# Tuning an antibody against a plant SUI1 domain protein

The target is a SUI1 domain-containing protein from seed plants, part of a family associated with translation initiation. The antibody's site on it combines a set of strands with nearby loops, including a stretch near the N terminus.

Target sequence: MSELDDQIPTAFDPFADANADDSGAGSKEYVHIRVQQRNGRKSLTTVQGLKKEFSYNKILKDVKKEFCCNGTVVQDPELGQVIQLQGDQRKNVSTFLVQAGIVKKDHIKIHGF

Starting antibody Fv: VH: QVQLQESGPGLVKPSETLSLTCTVSGFPVSRSAWHWVRQAPGKGLEWLGVITRRGTTYYNTPFTSRLTISVDTSKNQFSLKLSSVTAADTAVYYCARMTLYGEAHWGQGTLVTVSS VL: EIVLTQSPDFQSVTPKEKVTITCRASQSVAFGLHWYQQKPDQSPKLLIKHADQLDSGIPSRFSGSGSGTDFTLTINSLEAEDAATYYCQQSLQVLKTFGQGTKLEIK

Co-folded model of the target and the binder:
């Protein structure tokens, strides 16, 4: 494992998995949970693709309270609304979303960078 | 590697339309959001607008009536049109990809002078 | 609109000194603050992303800190090649904004 495995690839396409699934399934239905390193050892977790009918701020509030982490909702022109969380929260937030009935387990893709 | 290159006329007359094209290499133009930024001589960076993957545009407030950003997927390009230009629109124009994950790809910039 | 105000506008500095540039946001941008370096006749170059993450290939003398409304870019031992204009930029909202810039010159 090289020290570069934690870096965002050049020309990252956050929708590549969607295009790979074009054989019949709408990949825009997936929730993608990703982690990236921040300042070396720190991590930042992003949650992309939650349905717009959900209140992102309410979900964020509950996640922050349950896992004692910082976070925000970002309005991104490429990704739309994205929940950003401090730390590697991949397991915590995926479990929360499934248990809360927000996303089905098989509609979550968990990634590392 | 993603590469961005601006092209278009370097001189535009007042009241006419400034028109620039950004050619994208190494990434499909249909799969990202694309930004225009300008910089008047000796001044700071000014964000102009963005076009999303779905073709929705967002413009900086002073430009909402004059600015059009569009995409040509067949040429892997996106474009800027700024109507009714004045000398105040003289600037270096940059096309860019700026992602939530902190990727930043900028063209080299092209100077457009608005003069009679 | 989120306004970013940098300080100072201009600073003349001696090599090997520590340099600090600040950026204040008119409202919280959480960690969505980035720093760019622009040398004369060049495109902006990303230095720091998400307040404190060094971009690939950026020397370790550069660092960033802060969250919310107050952010700092630090150059820990200035080199002559660091003479440039520095901009902060927020990405919390679709509408992006830049600070007015801080020009560093070598004495």
């Amino acid at each position: 494992m090289s020290e570069l495995d934690d870096q965002i690839p050049t020309a990252f396409d956050p929708f590549a998995d969607a295009n790979a699934d074009d054989s019949g399934a709408g990949s825009k239905e997936y929730v993608h949970i990703r982690v990236q390193q921040r300042n070396g050892r720190k991590s930042l977790t992003t949650v992309q693709g939650l349905k717009k009918e959900f209140s992102y701020n309410k979900i964020l509030k509950d996640v922050k309270k349950e896992f004692c982490c910082n976070g925000t909702v970002v309005q991104d022109p490429e990704l739309g609304q994205v929940i950003q969380l401090q730390g590697d929260q991949r397991k915590n937030v995926s479990t929360f979303l499934v248990q809360a009935g927000i996303v089905k387990k098989d509609h979550i893709k968990i990634h590392g960078f | 590697q993603v590469q961005l290159q601006e092209s278009g006329p370097g001189l535009v007359k007042p009241s006419e339309t400034l028109s620039l094209t950004c050619t994208v290499s190494g990434f499909p133009v249909s799969r990202s959001a694309w930004h225009w930024v300008r910089q008047a001589p000796g001044k700071g960076l000014e964000w102009l607008g963005v076009i999303t993957r779905r073709g929705t545009t967002y413009y900086n407030t002073p430009f909402t009536s004059r600015l059009t950003i569009s995409v040509d997927t067949s040429k892997n390009q996106f474009s800027l049109k700024l109507s009714s230009v004045t000398a105040a629109d003289t600037a270096v124009y940059y096309c860019a990809r700026m992602t939530l994950y902190g990727e930043a790809h900028w063209g080299q910039g092209t100077l457009v002078t608005v003069s009679s | 609109e989120i306004v970013l105000t940098q300080s100072p506008d201009f600073q003349s500095v001696t090599p090997k000194e520590k340099v600090t540039i600040t950026c204040r946001a008119s409202q919280s941008v959480a960690f969505g603050l980035h720093w760019y370096q622009q040398k004369p006749d060049q495109s902006p170059k990303l230095l720091i992303k998400h307040a404190d993450q060094l971009d690939s290939g950026i020397p370790s003398r550069f660092s960033g800190s802060g969250s919310g409304t107050d952010f700092t870019l630090t150059i820990n031992s200035l080199e002559a090649e660091d003479a440039a204009t520095y901009y902060c930029q927020q990405s919390l909202q679709v509408l992006k904004t830049f600070g007015q810039g801080t020009k560093l010159e070598i004495k």

Every structure and outcome here is a computer prediction, and nothing has been measured. Antibody residues carry HC for the heavy chain or LC for the light chain, and all others belong to the target. Numbering runs sequentially along each chain. Each mutant is compared with the template, the best design so far.

## HC Tyr101 to Leu

HC Tyr101, in CDR-H3, touches target Ile8, Phe12, Thr46, Leu79 and Phe113 and hydrogen bonds to Arg34. What happens with leucine there?

The mutant ranks lower. Leucine touches only target Gln36, the pose shifts, and HC Ser32 and HC Arg97 lose their polar links to Glu78. That wider rearrangement may matter more than the missing ring.

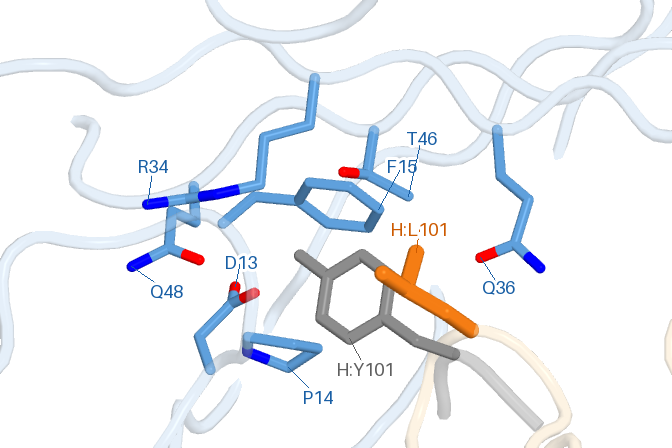
HC Tyr101 to Leu, with the old side chain gray, the new one orange, and target residues including Arg34, Gln36 and Thr46 blue. The close-ups each come from a single predicted structure, whose polar contacts are dashed; the text goes by what most predictions agree on, which may be fewer bonds.

## HC Arg53 to Lys

In CDR-H2, HC Arg53 rests against target Phe15. Can lysine do the same job?

It is predicted to bind worse. Lysine meets target Glu78 instead, and the antibody moves, losing a hydrogen bond and salt bridge to Glu78 and the contact between HC Leu100 and Leu79. Since the charge is unchanged, arginine's reach or flat tip probably matters.

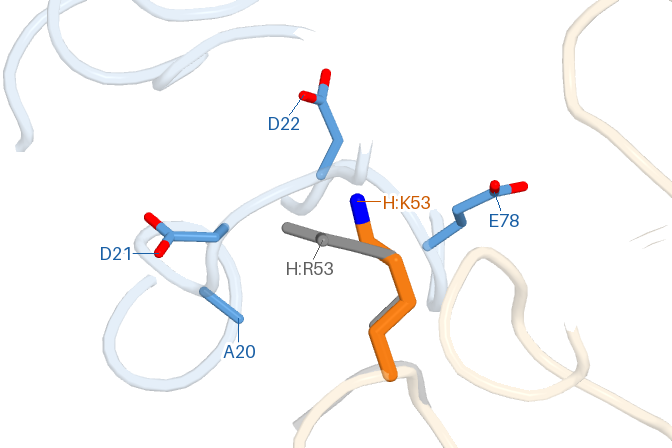
HC Arg53 to Lys near target Asp21, Asp22 and Glu78, with the old antibody laid onto the new pose.

## HC Ser32 to Gly and LC Phe31 to Leu

HC Ser32, in CDR-H1, hydrogen bonds to target Glu78, while LC Phe31, in CDR-L1, lies against Gln86. What comes of shrinking both?

This mutant ranks higher and becomes the template. Glycine only grazes target Glu78, and leucine keeps the Gln86 contact. Nearby, the backbone of HC Ala33 now bonds to Glu78, and HC Arg53 touches Glu78 and makes a backbone hydrogen bond with Pro77. Glycine may let the main chain settle closer, though neither change can be credited alone.

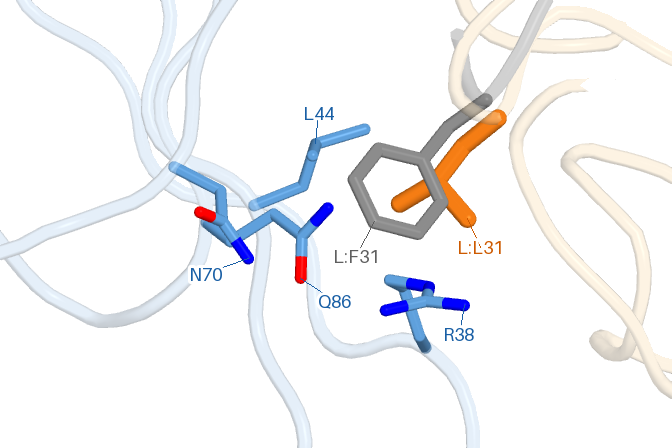
LC Phe31 to Leu beside target Arg38, Leu44 and Gln86.

## HC Leu100 to Pro

HC Leu100, in CDR-H3, sits on a hydrophobic patch formed by target Val74, Leu79 and Val82. How does proline fare?

It ranks worse. Proline touches target Asp76 and Leu79 but neither valine, and HC Tyr101 loses a hydrogen bond to Thr46. The compact ring probably covers too little of the patch and may constrain the loop.

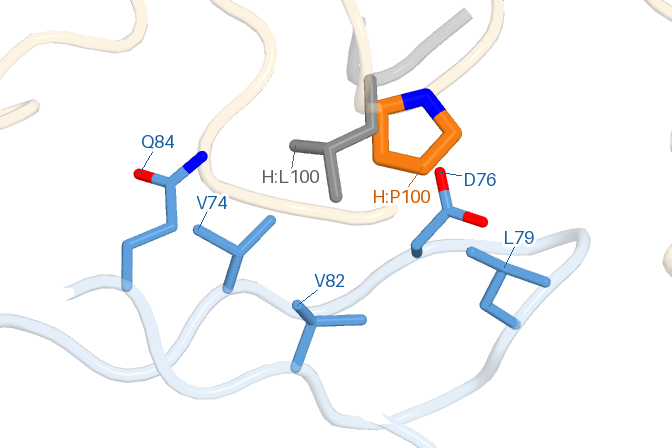
HC Leu100 to Pro among target Val74, Asp76, Leu79 and Val82.

## HC Thr52 to Ala and HC Leu100 to Ile

HC Thr52, in CDR-H2, touches target Pro77, and HC Leu100 covers the hydrophobic patch. What if they become alanine and isoleucine?

The ranking is about the same, so the template stays. Alanine still reaches target Pro77, and isoleucine contacts Val74, Asp76 and Val82. The pose shifts and hydrogen bonds to Thr46 and Gln36 disappear, but keeping both valines covered may be enough.

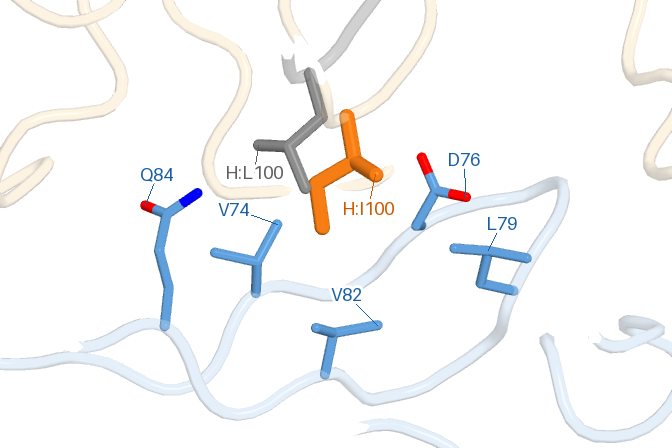
HC Leu100 to Ile with target Val74, Asp76, Leu79 and Val82.

## HC Tyr101 to Gly

In this template, HC Tyr101 touches target Phe12, Arg34 and Leu79, hydrogen bonds to Thr46, and bonds to Gln36 through its backbone. What does removing the side chain do?

Predicted binding is essentially unchanged, and the template is kept. Glycine retains just the backbone bond to target Gln36. The ring seems to contribute less than its many contacts suggest.

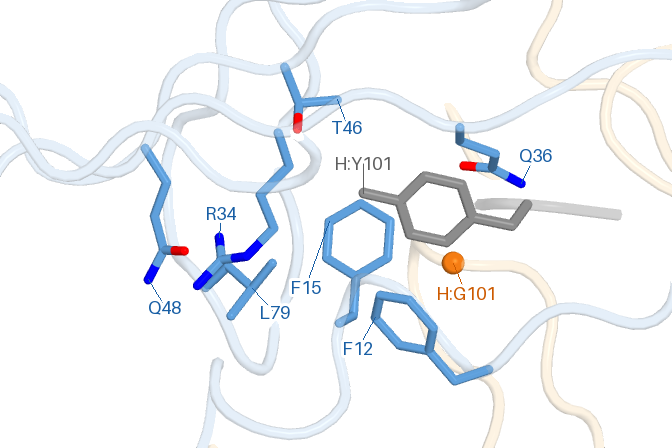
HC Tyr101 to Gly near target Phe12, Arg34, Gln36 and Thr46.

## HC Tyr101 to Val

How about valine, short and branched, in place of the HC Tyr101 ring that touches target Phe12, Arg34, Thr46 and Leu79?

It ranks level with the template and is not adopted. Although the pose shifts, valine leans on target Gln36 and keeps the backbone bond to it. That bond needs no particular side chain, which may explain the tolerance.

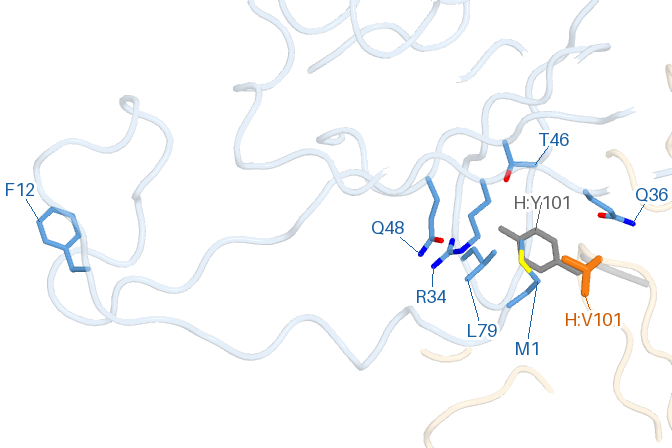
HC Tyr101 to Val near target Phe12, Arg34, Gln36 and Leu79.

## LC Leu31 to Phe and LC Gln53 to Met

LC Leu31 touches target Gln86. LC Gln53, in CDR-L2, lies against Arg38 and hydrogen bonds to Gln36 and the Gln37 backbone. What follows from restoring phenylalanine at the first and placing methionine at the second?

The pair ranks about the same, leaving the template in place. Phenylalanine contacts target Leu44, Gln84 and Gln86, methionine touches Gln36 without hydrogen bonding, and LC Asp52 picks up Lys42. Added packing may offset the lost bonds, or both changes may matter little.

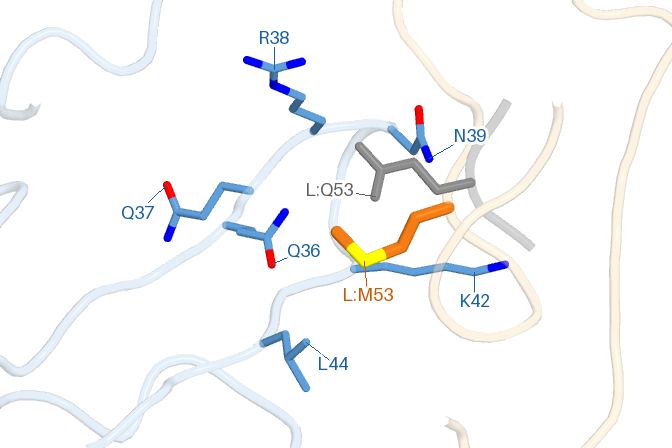
LC Gln53 to Met beside target Gln36, Gln37 and Arg38.

## HC Arg53 to Gly

HC Arg53 now touches target Phe15 and Glu78 and hydrogen bonds to the backbones of Pro77 and Glu78. How does glycine compare?

This mutant is predicted to bind worse. Glycine makes no lasting contact, and HC Ala33 lets go of target Pro77 and Glu78 as the pose shifts. New contacts elsewhere with Pro77, Gln36 and Lys42 apparently do not compensate. A large side chain here probably helps seat the heavy chain.

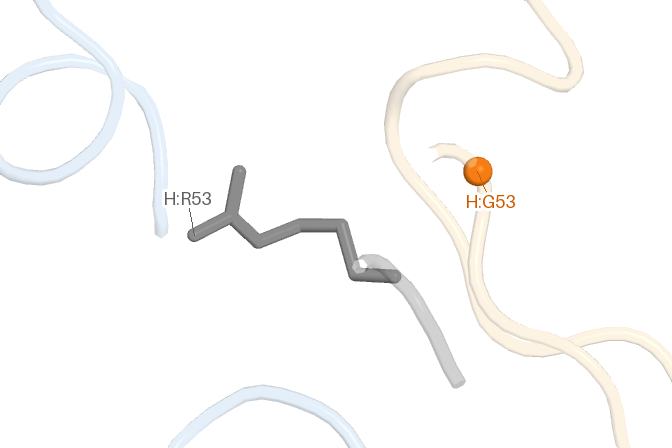
HC Arg53 to Gly, with the old antibody laid onto the new pose and no target residue close enough to draw.

## HC Leu100 to Asp

HC Leu100 contacts target Val74, Leu79 and Val82. What does aspartate, similar in shape but negatively charged, do there?

It ranks far lower. The antibody cannot be placed reliably, so there are no new contacts to interpret. A likely cause is the cost of burying a charge against hydrophobic side chains, close to target Asp76.

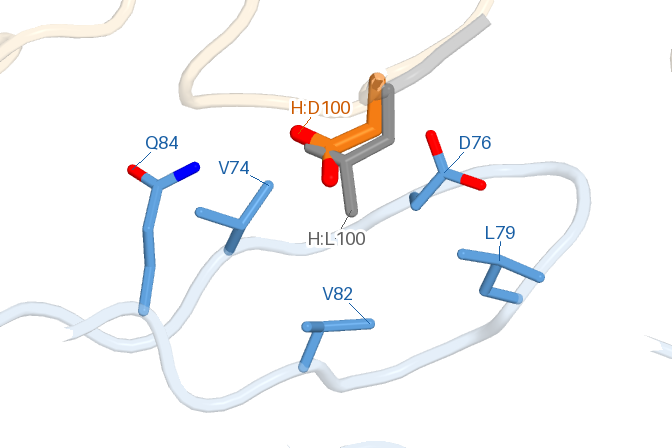
HC Leu100 to Asp, laid onto the template's pose, with target Val74, Asp76, Leu79 and Val82.

## HC Arg54 to Asp

HC Arg54, in CDR-H2, sits near target Lys52, which is also positive. What is the effect of reversing the antibody's charge here?

The mutant ranks better and takes over as the template. Aspartate forms no persistent contact with the target, so the gain probably comes from relieving repulsion.

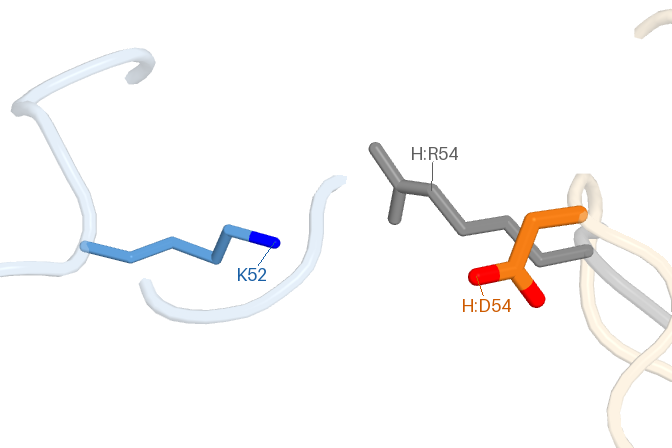
HC Arg54 to Asp with target Lys52.

## LC Asp52 to Gln

In the new template, LC Asp52 of CDR-L2 forms salt bridges with target Arg38 and Lys42. How does neutral glutamine do?

It ranks worse. Glutamine scarcely reaches target Lys42, LC Leu31 loses contact with Arg38, and LC Gln53 loses its bonds to Gln36 and Gln37, although HC Tyr101 gains a contact with Gln36. The negative charge appears to hold this loop against the basic patch.

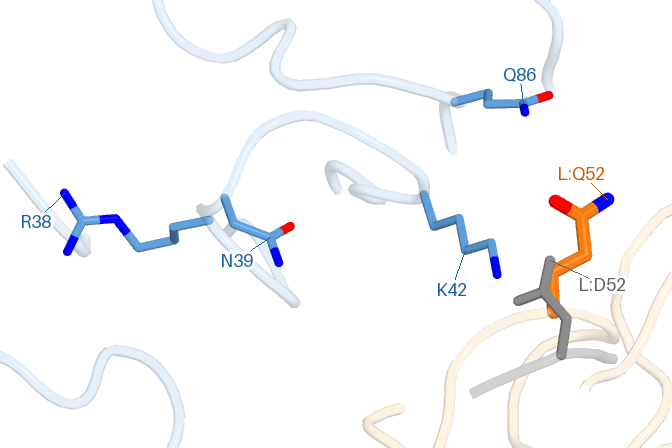
LC Asp52 to Gln facing target Arg38, Asn39 and Lys42.

## LC Gly32 to Asn

LC Gly32, in CDR-L1, has no consistent contact with the target. What happens when it becomes asparagine?

The mutant is predicted to bind better and is carried forward as the template. Asparagine hydrogen bonds to target Gln84. Amides can both donate and accept hydrogen bonds, and this pairing plausibly accounts for the gain.

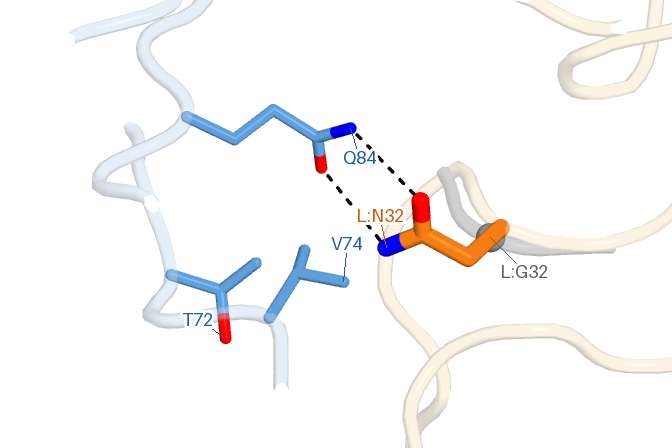
LC Gly32 to Asn near target Thr72, Val74 and Gln84.

## HC Arg53 to Tyr

Here HC Arg53 lies against target Phe15 and shares a backbone hydrogen bond with Pro77. Can tyrosine stand in?

The two rank about equally, and arginine stays. Tyrosine touches target Phe15 and Glu78 and bonds to the Glu78 backbone. Taken with lysine and glycine, this suggests that a large, flat group counts for more than charge.

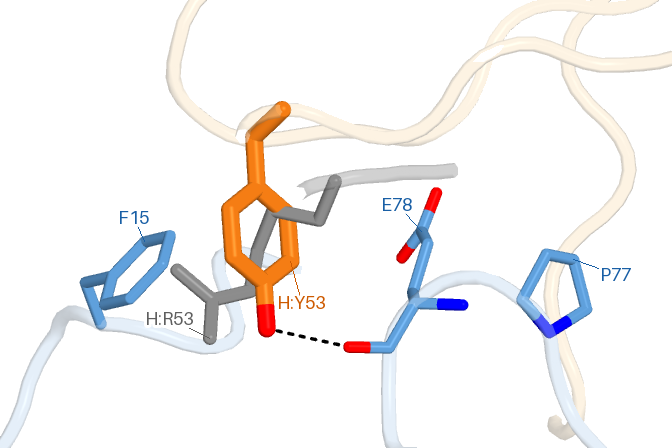
HC Arg53 to Tyr with target Phe15, Pro77 and Glu78.

## HC Tyr101 to Arg

HC Tyr101 currently touches target Ile8, Phe12 and Leu79 and hydrogen bonds to Arg34 and Thr46. What does arginine make of this spot?

The ranking hardly moves, so tyrosine remains. Arginine bonds to the target Val35 backbone, touches Gln36 and bonds to it through its own backbone. It also comes near the positive Arg34, and contacts elsewhere with Ala11, Asp13 and Phe15 are lost. Gains and losses may roughly cancel.

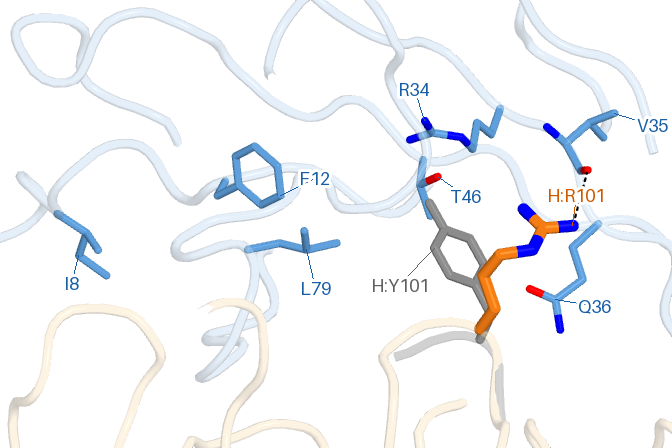
HC Tyr101 to Arg near target Arg34, Val35 and Gln36.

## The combined changes

The best design carries HC Ser32 to Gly, HC Arg54 to Asp, LC Phe31 to Leu and LC Gly32 to Asn. It ranks far higher than the start, and its interface is predicted with confidence.

Final sequence: VH: QVQLQESGPGLVKPSETLSLTCTVSGFPVSRGAWHWVRQAPGKGLEWLGVITRDGTTYYNTPFTSRLTISVDTSKNQFSLKLSSVTAADTAVYYCARMTLYGEAHWGQGTLVTVSS VL: EIVLTQSPDFQSVTPKEKVTITCRASQSVALNLHWYQQKPDQSPKLLIKHADQLDSGIPSRFSGSGSGTDFTLTINSLEAEDAATYYCQQSLQVLKTFGQGTKLEIK

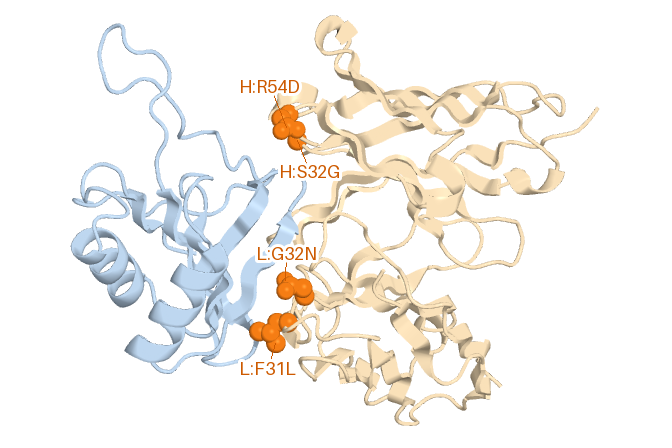
The final complex, with the target pale blue, the antibody pale orange and side chains that differ from the start as orange spheres.

## What this target wants from a binder

The predictions favor a branched hydrophobic residue, leucine or isoleucine, at HC 100 over target Val74 and Val82. They also favor an acid at LC 52 facing Arg38 and Lys42, asparagine at LC 32 to pair with Gln84, and aspartate over arginine at HC 54 near Lys52.

Around target Phe15, Pro77 and Glu78, the preference is for arginine or tyrosine at HC 53. The best model also holds Glu78 with the HC Ala33 backbone and an HC Arg97 salt bridge. Glycine at HC 32 and leucine at LC 31 are supported as a pair. HC 101 is more permissive than it looks: glycine, valine and arginine hold level in later templates, though leucine ranks lower in the starting one.

The predictions argue against proline at HC 100, lysine or glycine at HC 53, and losing the charge at LC 52. Above all, they disfavor an aspartate on the hydrophobic patch.